How can a small protein grip a surface that mixes greasy side chains, charged groups and exposed backbone? It must cover the first without leaving the others short of polar partners. That is the problem posed by this site on a PaaI family thioesterase from Alkalicoccobacillus, and the binder is a nanobody. The structures and binding effects here are a model's plausible guesses, not measurements.

Target sequence: MAEKAERTFWGYVGCEVVDVSNQSVEVKLKVEPHHLNLAGILHGGVHATLLDSAMGLHAMIMYPEAKIVTTNLNIHYVAPVEEDVIVRTQIVHQTQTVITTEGKLMNSKNELCALATASFRKA

Starting nanobody: QVQLVESGGGLVRTGGSLRLSCAASGSISRFLMVKWYRQAPGLQREWIATILFDGLTYYASSVEGRFTGSRENEETVYLYLNNLEPEDTAVYYCEVLDAETLRFYWGQGTQVTVSS

Numbering is sequential along each chain, not by an antibody scheme. Mutated residues belong to the binder, and the residues they touch belong to the target. Each variant is built on and compared with the template, the best design so far.

What does F53->L + L97->T do, given that F53 in CDR2 rests on V20 and L97 in CDR3 grazes L57 and M60?

Prediction: Binding is much weaker, and no reliable pose emerges. Both mutations remove nonpolar surface, which may leave the target's greasy side chains poorly covered.

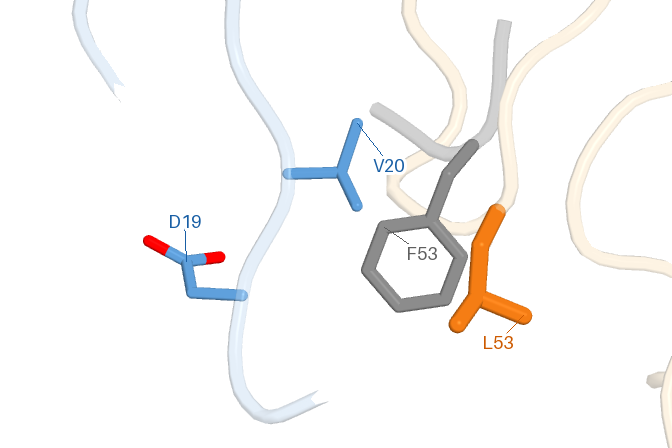
F53->L near target D19 and V20, with the old side chain gray, the new one orange and target residues blue. Here and below, any dashes link polar atoms that lie close in one sampled model; the text counts only contacts that most of the models share.

What about D54->I + L56->I + Y58->F in CDR2? D54 brushes V20 and S21, L56 brushes N22, and Y58 hydrogen-bonds to N22 while lying against P64.

Prediction: This is very damaging, leaving the pose uncertain. Stripping polar groups from a loop that faces serine and asparagine is a plausible cause.

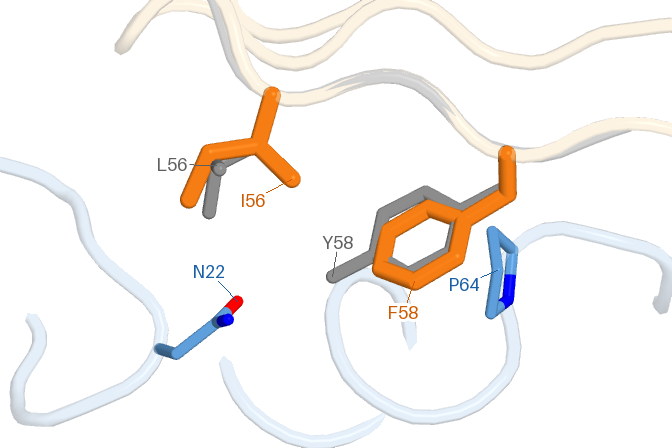
Y58->F and L56->I, laid onto the template's pose, with target N22 and P64.

In CDR1, R30 bonds to the V17 backbone and L32 covers V17 and L57, while L102 in CDR3 meets W10 and S53. How does R30->K + L32->A + L102->I fare?

Prediction: It badly underperforms in silico, with no dependable pose. Alanine probably cannot fill the leucine's space, though any of the mutations could contribute.

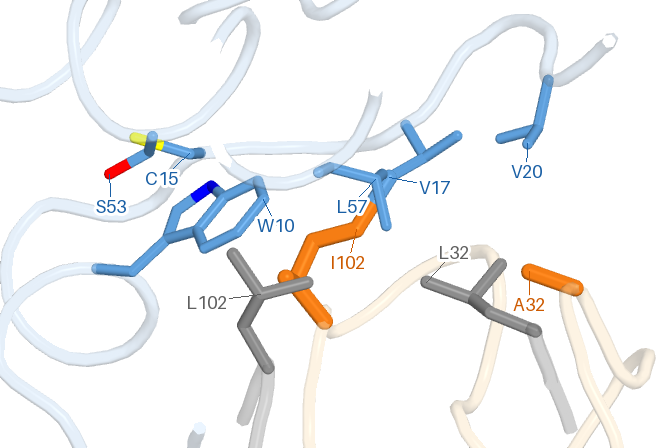
L102->I and L32->A with target W10, V17, S53 and L57.

What follows from S27->E + D54->N + T101->D? S27 in CDR1 has no lasting partner, D54 skims V20 and S21, and T101 in CDR3 leans on R7 and bonds through its backbone to T8.

Prediction: The set is advantageous and becomes the template. D101 keeps the T8 bond and forms a salt bridge with K4, E27 grazes K4, and N54 hydrogen-bonds to the V20 backbone. Acids likely suit this basic helix, and an amide can donate a hydrogen bond where aspartate cannot.

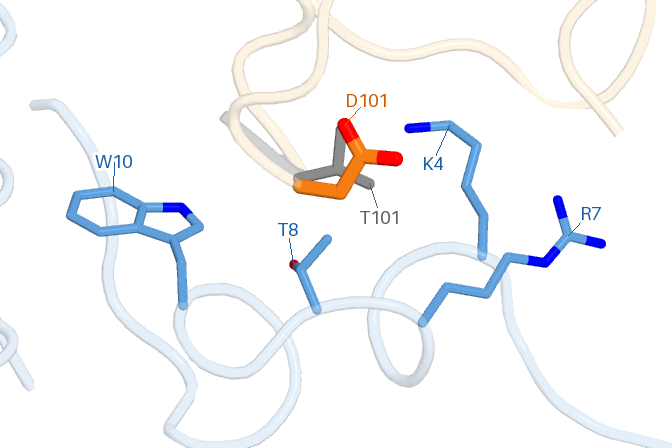
T101->D with target K4, R7, T8 and W10.

In CDR3, L102 sits against W10 and Y105 just reaches K4. What happens with L102->K + Y105->T?

Prediction: The pair is expected to hurt severely, and the model finds no convincing pose. Lysine may be a poor replacement on the tryptophan ring, especially near a positive helix.

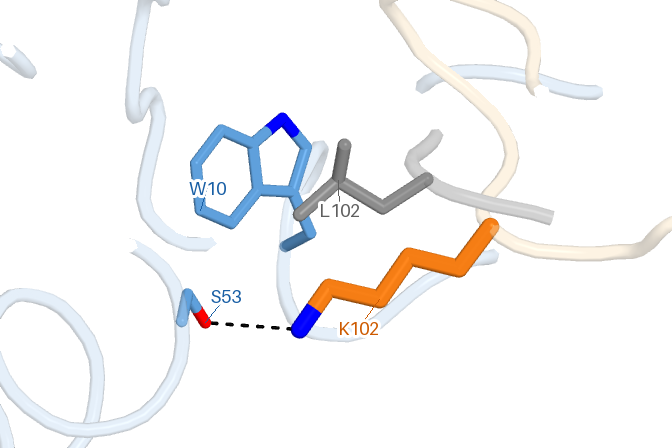
L102->K with target W10 and S53.

S29 in CDR1 has no steady contact, L32 touches V17, and N54 bonds to the V20 backbone. What comes of S29->R + L32->P + N54->D?

Prediction: Binding is greatly diminished. The pose shifts, with P32 on V20, D54 against S21 and R29 unpartnered, and binder D98 loses its salt bridge to K4. Proline may distort CDR1, and aspartate lacks the amide's donor.

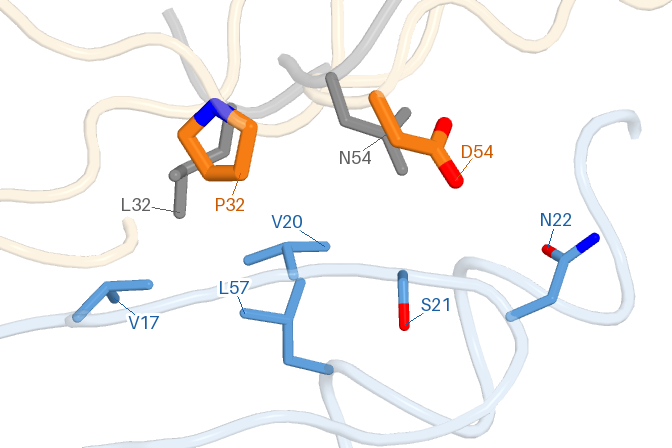
N54->D and L32->P with target V17, V20, S21 and L57.

How does E95->I + R103->K in CDR3 compare, where E95 lightly touches K67 and R103 lies on T8?

Prediction: Binding is far weaker, without a trustworthy pose. Losing an acid near K67 or arginine's broad end on T8 could matter, but these modest contacts hardly explain so large a drop.

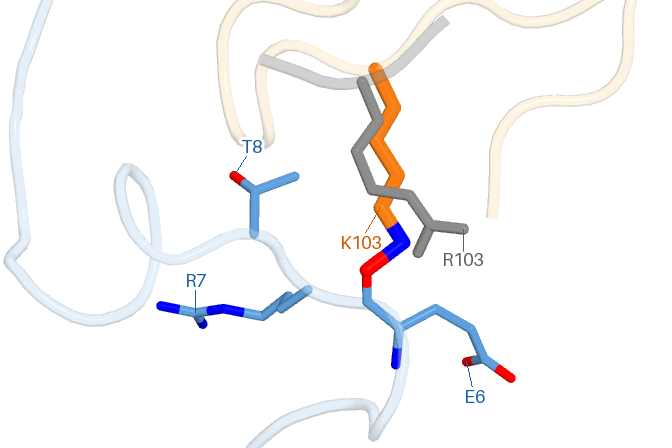
R103->K with target E6, R7 and T8.

Consider I28->S + E100->D. I28 in CDR1 makes no steady contact, while E100 in CDR3 pairs with K4, touches A5 and bonds through its backbone to W10. What changes?

Prediction: The pair boosts binding and is carried forward. The S28 backbone bonds to K4, and D100 keeps only the salt bridge. Binder F53 gains V17 and N54 gains D19, although R30 loses its bond. Smaller side chains may let the loops settle around K4.

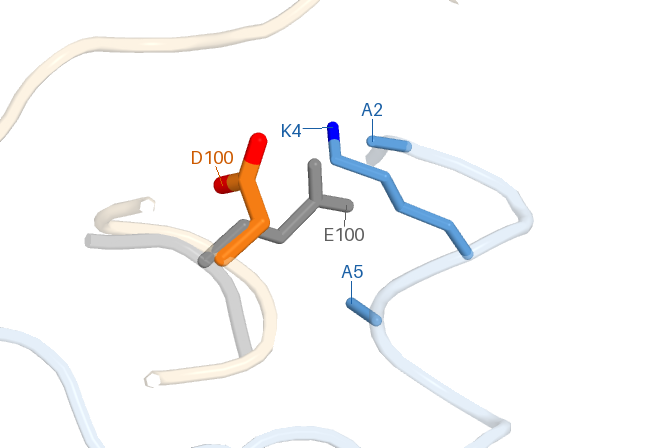
E100->D with target A2, K4 and A5.

With L32 on V17 and L57, and Y58 packed against N22 and bonded to its backbone, what does L32->V + Y58->L do?

Prediction: It underperforms in silico. V32 retains only L57, and L58 merely brushes N22 and I61. Valine seems too short to span the patch, and leucine has no hydroxyl to offer.

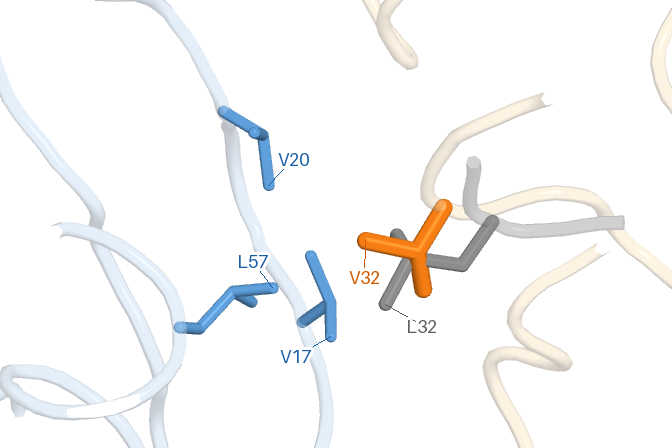
L32->V with target V17, V20 and L57.

L56 in CDR2 rests on S21, and D98 in CDR3 forms a salt bridge with K4. What is the effect of L56->T + D98->T?

Prediction: This is expected to hurt. Neither threonine holds a contact, the pose shifts, and binder V2, E27 and S28 lose their hold on K4 or R7. D98 may help anchor that whole cluster.

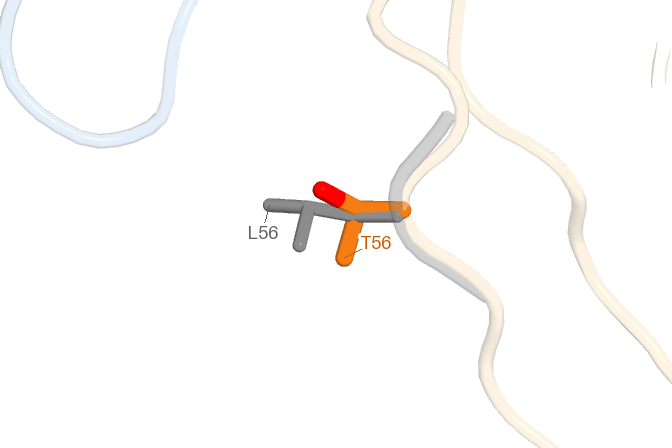
L56->T, with the old binder laid onto the new pose.

What of L32->N + F53->M + F104->M? L32 covers V17 and L57, F53 spans V17, D19 and V20, and F104 in CDR3 lies on M60.

Prediction: The combination is highly damaging. The nanobody docks differently, with N32 bonded to the I61 backbone, N32 and M53 on P64, and M104 unengaged. A polar residue at 32 probably fits the original greasy patch poorly.

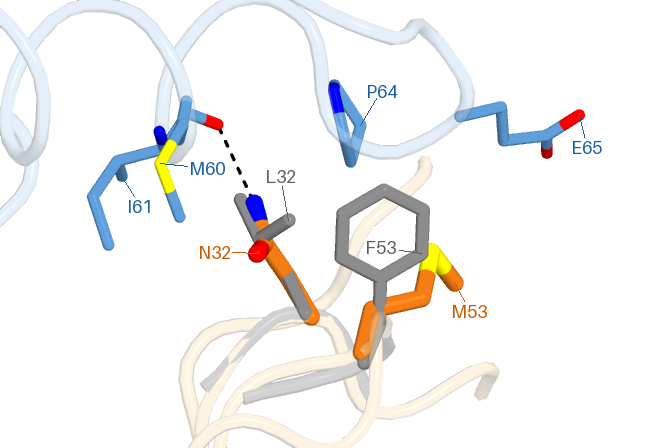
F53->M and L32->N, with the old binder laid onto the new pose, near target M60, I61, P64 and E65.

F53 lies across V17, D19 and V20, and Y58 bonds to the N22 backbone. Where does F53->L + Y58->F lead?

Prediction: Binding is weaker. L53 only skims V20, F58 rests on P64 without the N22 bond, and binder L56 loses S21. The missing hydroxyl may loosen CDR2, though its effect is not isolated.

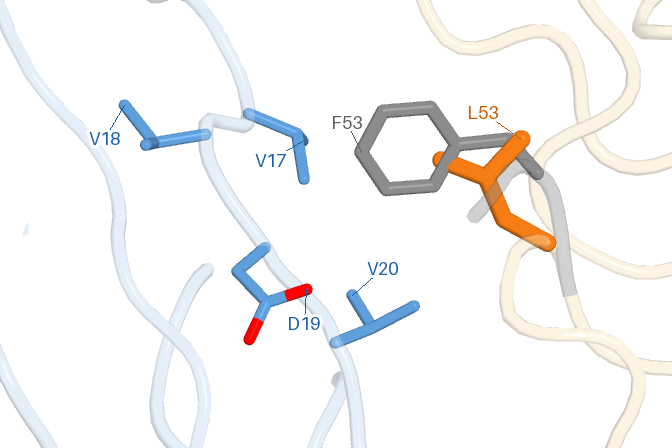
F53->L with target V17, V18, D19 and V20.

And L52->I + F53->E, where L52 in CDR2 touches V20 and I61, and F53 covers V17, D19 and V20?

Prediction: This outperforms the template in silico and replaces it. I52 just grazes V20 and I61, and E53 grazes V20. Meanwhile, binder R30 regains the V17 backbone, L32 adds V20 and M33 regains I61. CDR1 may have more room, but other contacts vanish, so the gain is not fully explained.

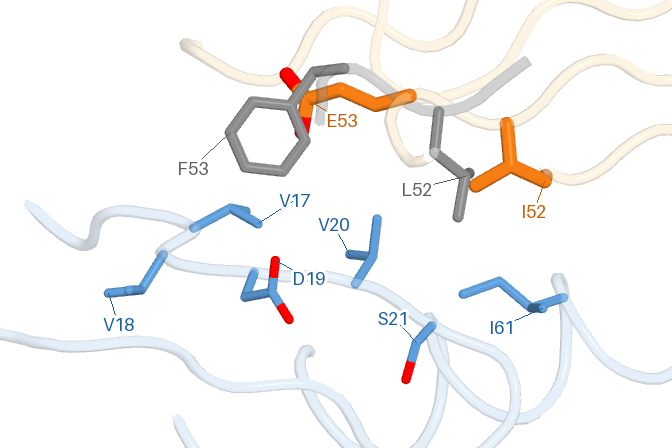
F53->E and L52->I with target V17, D19, V20 and I61.

The S28 backbone bonds to K4, and L32 touches V17, V20 and L57. How does S28->D + L32->I fare?

Prediction: It is tolerated, with binding about unchanged, and the template stays. Both positions keep their contacts, though binder L56 loses S21. Isoleucine presumably supplies the same greasy bulk as leucine.

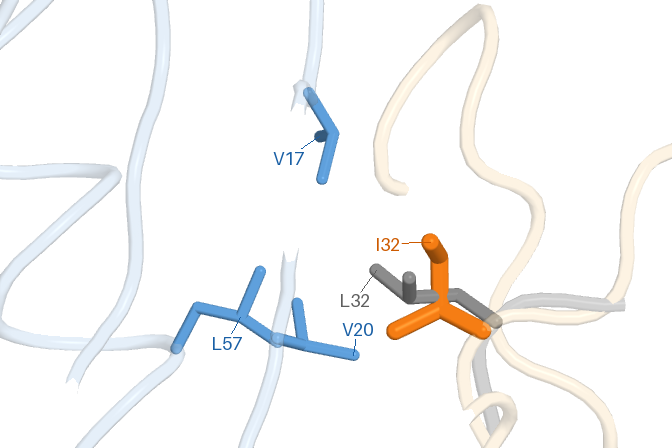
L32->I with target V17, V20 and L57.

What does S28->Y + K35->R + L102->D bring, when S28 bonds to K4, K35 in CDR1 bonds to the A66 backbone, and L102 lies on W10?

Prediction: Binding is sharply diminished. R35 bonds to the P64 and A66 backbones and D102 still touches W10, but Y28 has no steady partner, and binder V2 and E27 lose K4. Bulk at 28 may disturb that cluster, and a charge likely suits W10 poorly.

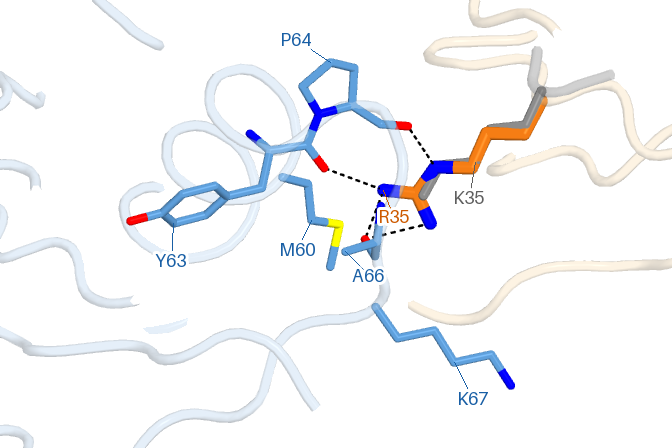
K35->R with target M60, Y63, P64, A66 and K67.

N54 packs against V20 and bonds to its backbone, and F104 covers M60. What results from N54->Q + F104->L?

Prediction: The pair is expected to hurt. Neither new residue keeps a steady contact, although binder L97 now reaches M60. Glutamine may overshoot the backbone, and leucine lacks the ring's reach.

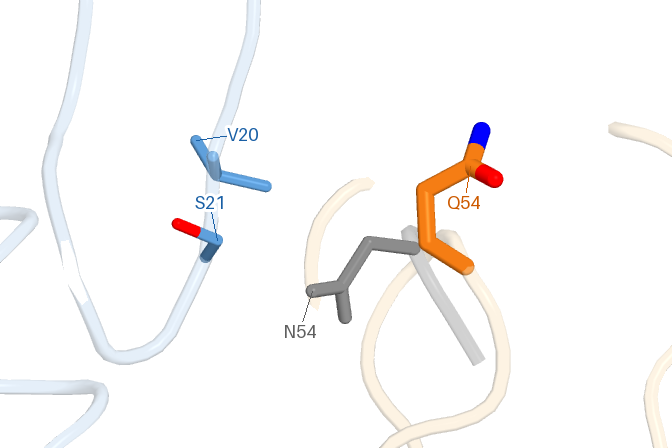
N54->Q with target V20 and S21.

The best design carries S27->E + I28->S + L52->I + F53->E + D54->N + E100->D + T101->D. Its modelled interface is confident, and its predicted binding is much stronger than the starting nanobody's.

Final sequence: QVQLVESGGGLVRTGGSLRLSCAASGESSRFLMVKWYRQAPGLQREWIATIIENGLTYYASSVEGRFTGSRENEETVYLYLNNLEPEDTAVYYCEVLDADDLRFYWGQGTQVTVSS

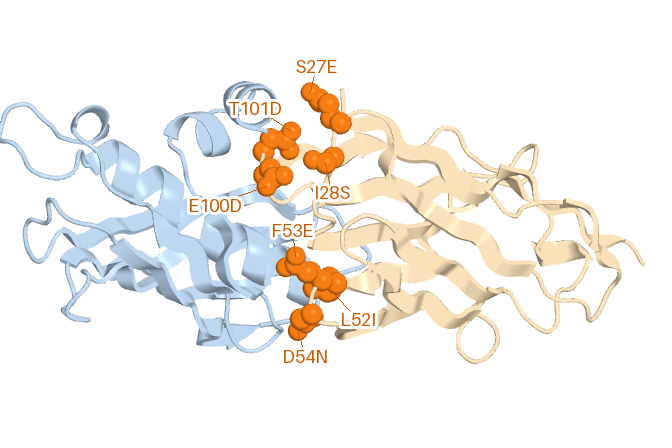
The final complex, with the target pale blue, the binder pale orange and the changed side chains as orange spheres.

So what does this target want? Mutations came in groups, so single-position lessons are inferences. The predictions favor acids at binder 27, 98, 100 and 101, around the target's K4, R7 and T8, with a small residue at 28. They favor nonpolar cover in the middle: leucine or isoleucine at 32 on target V17, V20 and L57, methionine at 33 on M60 and I61, leucine at 102 on W10, and phenylalanine at 104 on M60.

At the edges, the favored binder uses R30 and N54 to bond to the target's strand backbone, and K35, W47, T50 and Y58 to hold its P64 to A66 loop. Position 53 need not be aromatic. The predictions argue against shrinking 32 or making it polar, putting a charge at 102, adding bulk at 28, and giving up D98, N54 or Y58.